Mutations in a minibinder against a DUF2384 domain-containing protein

The starting design is a 79-residue helical minibinder that lays its second and third helices against a DUF2384 domain-containing protein. All structures and binding effects described here come from computation rather than experiment.

Target: MSAVLDFQQFAQGLQAADRPLIAPERFAAAFHLRQQDLAELAHVHRATVSAAPANVKLQQFMRDTLRVLSAAMEINPDQAQAMYWYKNTPIPEFQHRTGEQLVSAGKTEAVISYLLSIASGSTG

Starting design: MSEEELKRLLEAVRALRKEAREIVERSGSPELMRAYREYSDAIREIAQDMKKGGPDEEEAYEALMEMVSKLLEVVKEAQ

Structure prediction before any mutation:
Amino acid sequence: MSAVLDFQQFAQGLQAADRPLIAPERFAAAFHLRQQDLAELAHVHRATVSAAPANVKLQQFMRDTLRVLSAAMEINPDQAQAMYWYKNTPIPEFQHRTGEQLVSAGKTEAVISYLLSIASGSTG
Amino acid sequence: MSEEELKRLLEAVRALRKEAREIVERSGSPELMRAYREYSDAIREIAQDMKKGGPDEEEAYEALMEMVSKLLEVVKEAQ
């Protein structure tokens, strides 16, 4: 009885507004991730992935991933090859970390700037 | 947090889950009961991880509080 009321008052102050959502289960399938893998990359508890898909950190990680993939496709429009690169190819300029590792580490903007530099043909 | 504070938190959360179940069952709503089960199961899983301890204590605490908040919204809607 009182436990419900006490938590209700506390929780109402923490309510987030509704926002458009990426479905974590669809994202995980598309990026070949288990739920635990997605949780680790996004720095959330694994239970958050299924029970709180609107979680801000989770949504931000998924949005950032899509932004990097989009930038990678400016160089290679084959989505499967761009995704493979994103997940598997170490980038020498970033201490041989992959795009996936860099997004998880909060370096999304740096990766995008790098990719856009390549796509702009700065060598040409 | 201390081990005693954690123990008291998890006991309070268990009591909350029990009261919430009774309220949601009385509502007769299959949709609310499904939501209750999802959030309640998530809380149990997080609580088990917190009991074991580990490197991600802050993440687990944040997740627990978020799930409790969602459970309470289900309870509010059931009343």

On binder helix 2, E38 and Y39 rest against target A51, and I46 against target H45 and A47. Binder E45 and D49 form salt bridges with target R46, and D49 also hydrogen-bonds to target H45. On helix 3, E59 meets target H43, A63 meets target H45, and M67 covers target T48, A51 and A52. Binder E62 pairs with target K57, E66 hydrogen-bonds to target N55, and K70 lies against target A52. Each variant is made from the running best, initially this design.

The first variant, E38->W, replaces a glutamate that touches target A51. It is predicted to bind more weakly and is dropped. The indole reaches target S50 as well as A51, so lost contact does not explain the result.

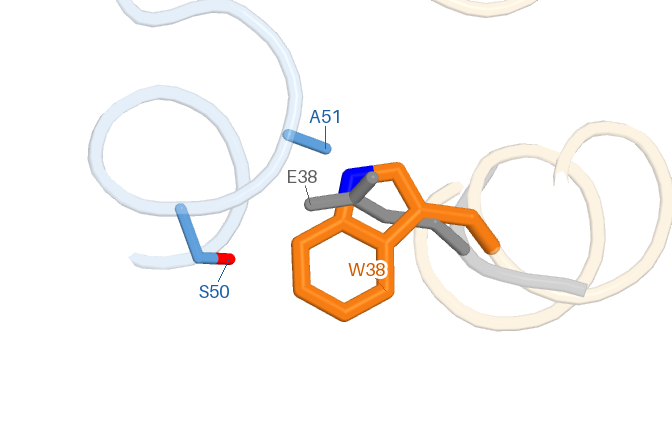
E38->W beside target S50 and A51, with the old side chain gray, the new one orange and target residues blue. The close-ups each come from a single predicted structure, whose polar contacts are dashed; a bond that most other predictions lack is treated as absent in the text.

E38->K puts a positive charge at the same position beside target A51. This is a predicted gain and becomes the running best. Lysine keeps the same contact, so the benefit may be electrostatic, perhaps less repulsion within the acidic binder.

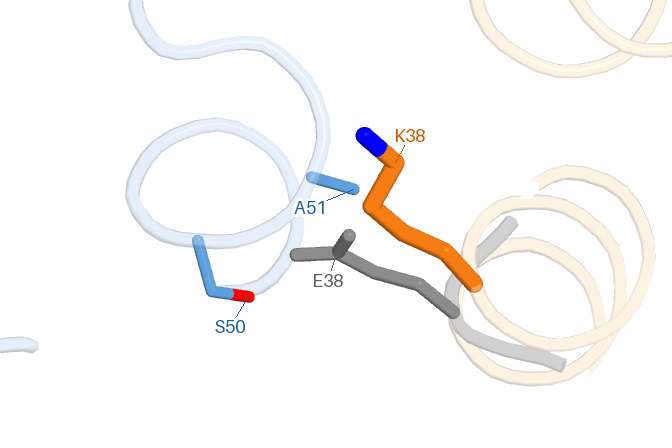
E38->K with target S50 and A51.

Y39->R and E66->R together replace a tyrosine that now grazes target A51 and the glutamate bonded to target N55. The variant is far inferior by the score, and the model cannot place it reliably. Loss of the ring or of the hydrogen-bond acceptor could be responsible, but their effects cannot be separated.

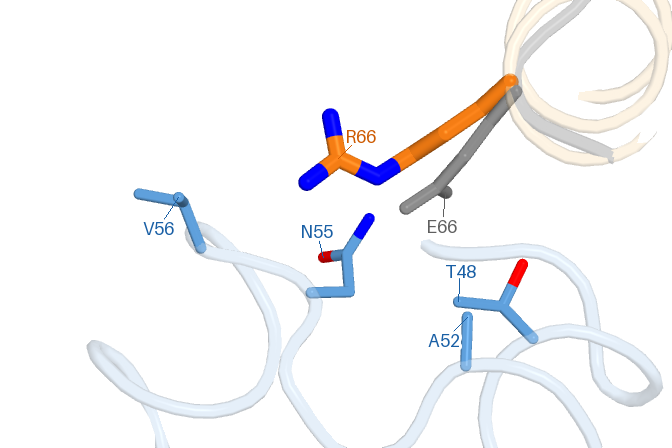
E66->R, overlaid on the earlier pose, with target T48, A52, N55 and V56.

A42->L enlarges a helix 2 alanine that lightly touches target A47 and A51. A large predicted loss follows. Leucine only skims target A47, S50 and A51, while contacts shift elsewhere. Binder E59 gains target V44 and E66 gains target A52, but binder K38, I46 and M67 lose target A51, H45 and T48, respectively. The added bulk probably pushes the helices out of their fit.

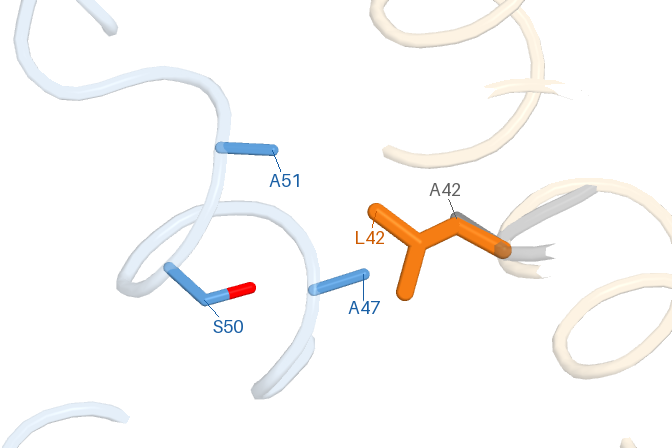
A42->L with target A47, S50 and A51, the old binder overlaid on the new pose.

On helix 3, A63->L replaces the alanine lying against target H45. By the model, this variant is much less likely to bind. No dependable pose emerges, which suggests too little room for leucine.

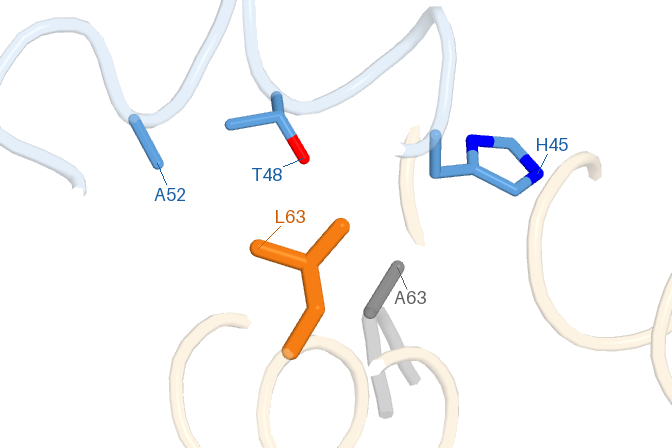
A63->L with target H45, T48 and A52.

I46->R exchanges the isoleucine against target H45 and A47 for a long, charged side chain. The result is expected to be a much weaker binder, and its placement is uncertain. Arginine plausibly spoils a nonpolar contact while bringing positive charge near target R46.

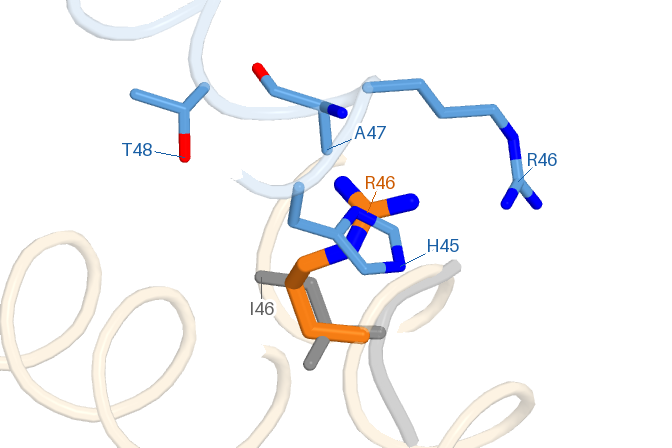
Binder I46->R, overlaid on the earlier pose, with target H45, R46, A47 and T48.

Y39->F and A42->S remove a hydroxyl near target A51 and add one near target A47 and A51, where both old residues make light contact. The pair is inferior by the score. F39 rests on target A51, and S42 keeps alanine's marginal contacts. These contacts do not explain the loss, and neither mutation is tested alone.

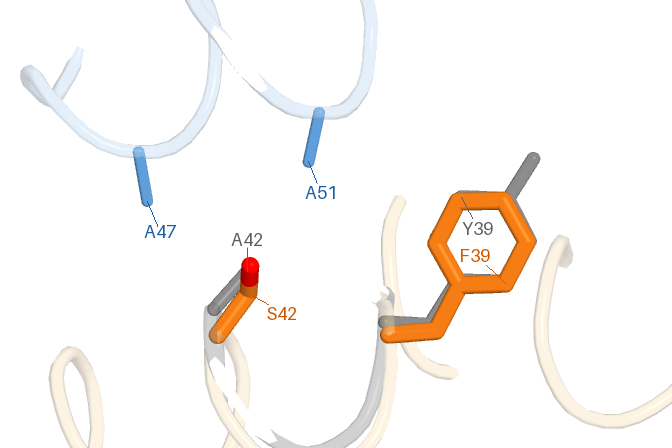
Y39->F and A42->S with target A47 and A51.

A63->Y puts an aromatic ring in place of the alanine facing target H45. Binding is predicted to be far weaker, with no reliable pose. Together with the leucine result, this suggests that position 63 needs a small side chain.

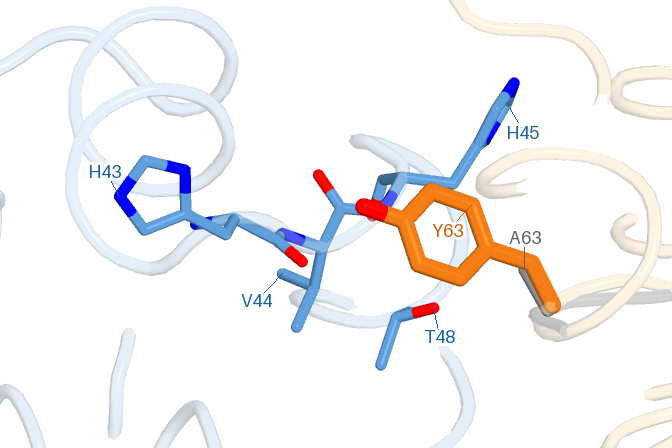
A63->Y, overlaid on the earlier pose, with target H43, V44, H45 and T48.

E59->I replaces the helix 3 glutamate that touches target H43. The variant is predicted to bind more tightly, and I59 joins K38 in the running best. Isoleucine spans target H43, V44 and H45, and its branched, nonpolar side chain probably suits this loop better than a carboxylate does.

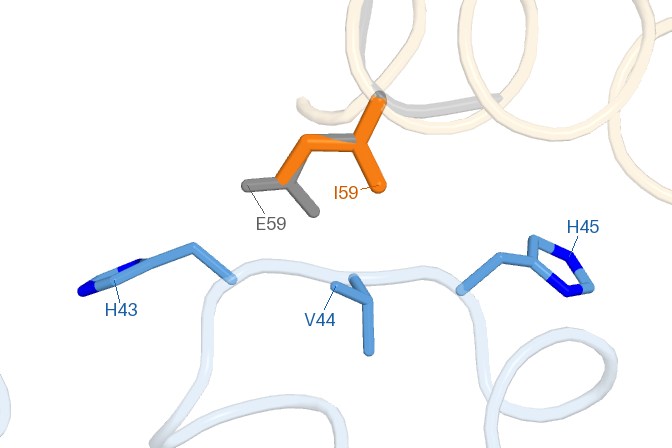
E59->I with target H43, V44 and H45, the old binder overlaid on the new pose.

E45->D shortens the glutamate that lies against target R46 and pairs with its charge, while L72->K changes a helix 3 leucine with no lasting target contact. The combination is superior by the score, and both mutations are carried forward. D45 only brushes target H45 and R46, and K72 makes no steady contact. The contacts do not account for the gain, and neither mutation can be credited alone.

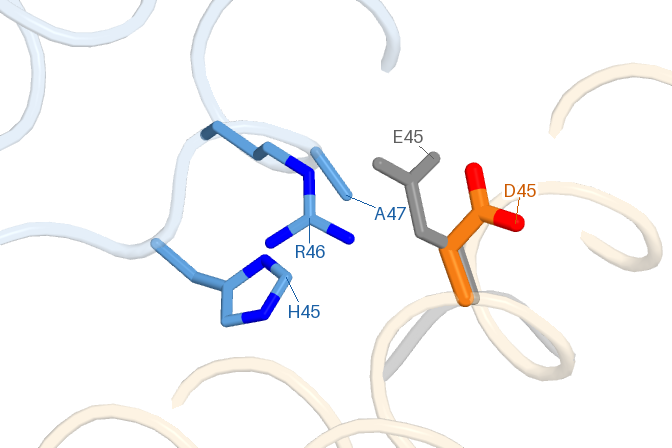
Binder E45->D with target H45, R46 and A47.

A42->V and D49->P alter the alanine near target A47 and A51 and the aspartate bonded to target H45 and R46. The predicted loss is large, and the model finds no convincing placement. Proline cannot make aspartate's bonds and tends to disrupt helices, while valine may crowd the interface. Either or both could be the cause.

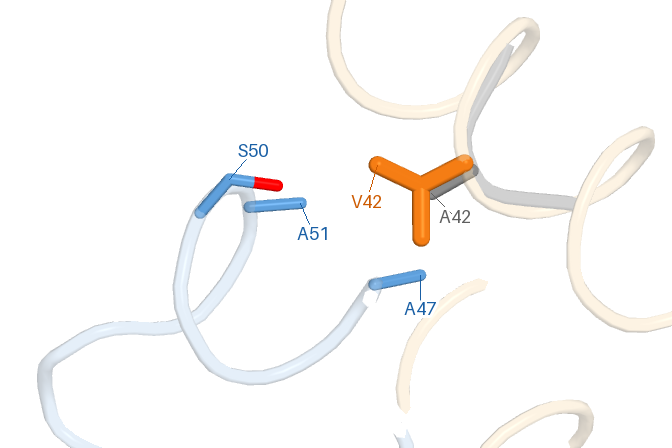
A42->V, overlaid on the earlier pose, with target A47, S50 and A51.

P55->V changes a binder loop residue with no persistent target contact. Predicted binding is about the same, so proline stays. Valine grazes target H45 and binder D45 gains a salt bridge to target R46, but I59 loses target H45. These small shifts may cancel.

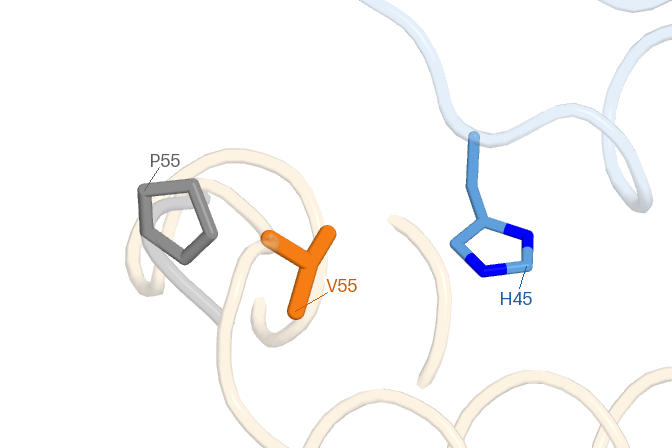
P55->V with target H45.

D49->E lengthens the aspartate that engages both target H45 and R46. This variant is expected to be a weaker binder. Glutamate keeps the hydrogen bond to H45 but loses the salt bridge, suggesting that aspartate's shorter reach lets it serve both partners.

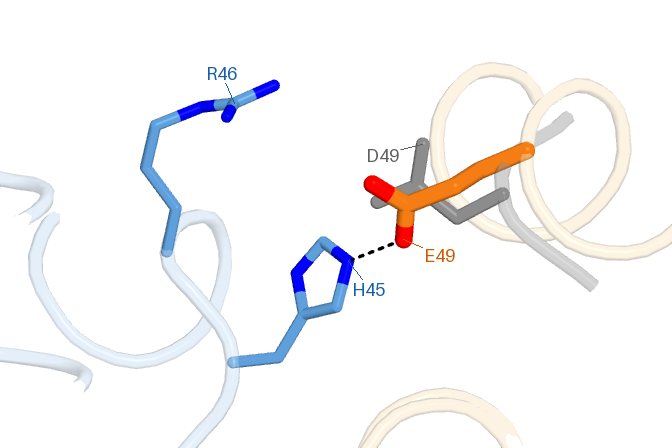
D49->E with target H45 and R46.

M67->L replaces the methionine covering target T48, A51 and A52. The variant is roughly level by the score, and methionine is retained. Leucine only skims A51 and A52, so methionine's fuller contact appears dispensable.

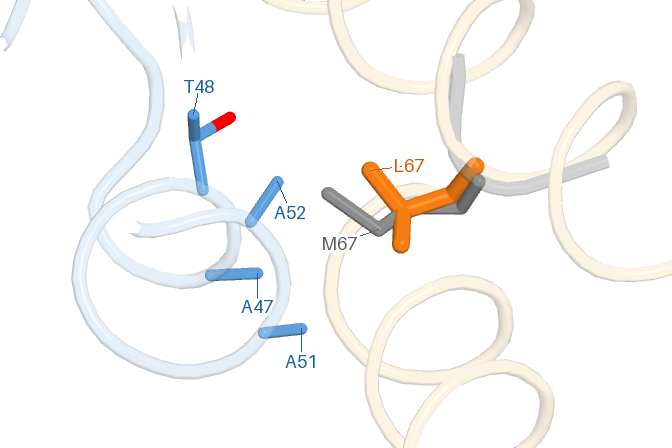
M67->L with target A47, T48, A51 and A52.

K38->Y replaces the lysine resting on target A51. The variant is predicted to bind far more weakly. Tyrosine keeps that contact and adds a hydrogen bond to the backbone of target S50, leaving the loss unexplained by contacts. Alongside the tryptophan result, it suggests that aromatic bulk is poorly suited here.

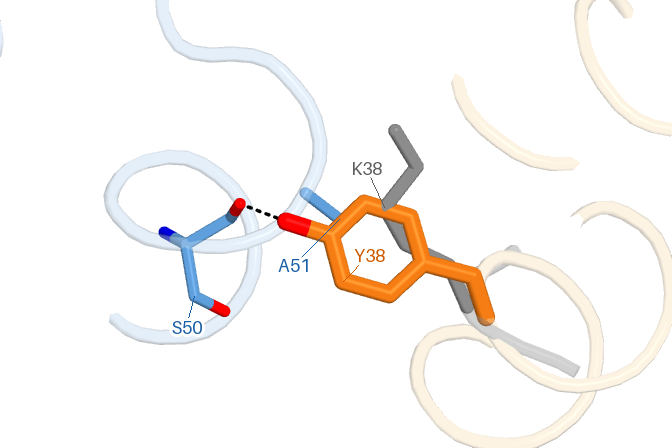
K38->Y with target S50 and A51.

D45->L removes the charge from a binder residue that lightly touches target H45 and R46. Predicted binding is essentially unchanged, and aspartate stays. Leucine makes the same faint contacts, which implies that this position need not be acidic.

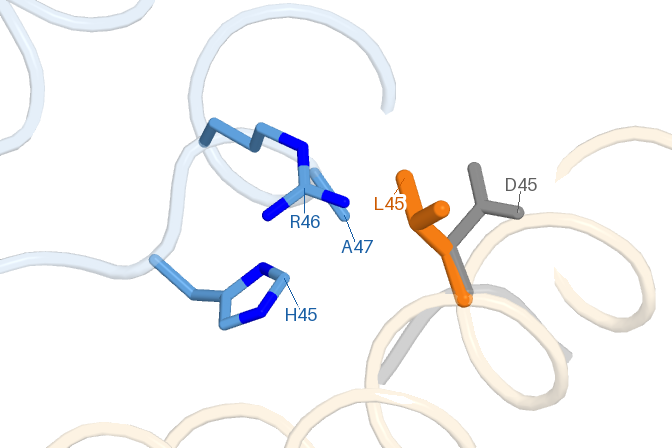
Binder D45->L with target H45, R46 and A47.

The best design overall carries E38->K, E45->D, E59->I and L72->K. It is predicted to bind far more tightly than the starting design, and its interface is modelled with confidence.

Final design: MSEEELKRLLEAVRALRKEAREIVERSGSPELMRAYRKYSDAIRDIAQDMKKGGPDEEIAYEALMEMVSKLKEVVKEAQ

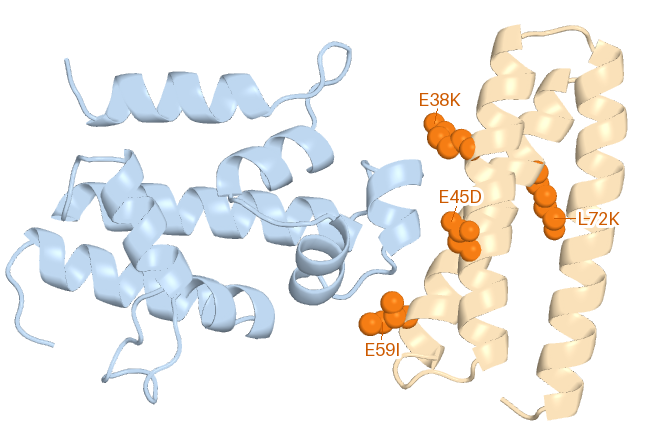
The final complex, with the target pale blue, the binder pale orange and side chains that differ from the start as orange spheres.

The predictions favor a binder that fits closely around target H43 to A47. That means nonpolar side chains such as isoleucine at binder positions 46 and 59, an aspartate at 49 to engage target H45 and R46, and small alanines at 42 and 63. Beside target A51, they favor lysine at 38 and keep Y39, while 67 accepts methionine or leucine. Binder E62, E66 and K70 retain their contacts with target K57, N55 and A52, though none is tested alone. Binder positions 45 and 55 appear tolerant. The predictions argue against bulk at 42 or 63, aromatic rings at 38, arginine at 46 and a longer acid at 49, and against the paired mutations Y39->R with E66->R, Y39->F with A42->S, and A42->V with D49->P.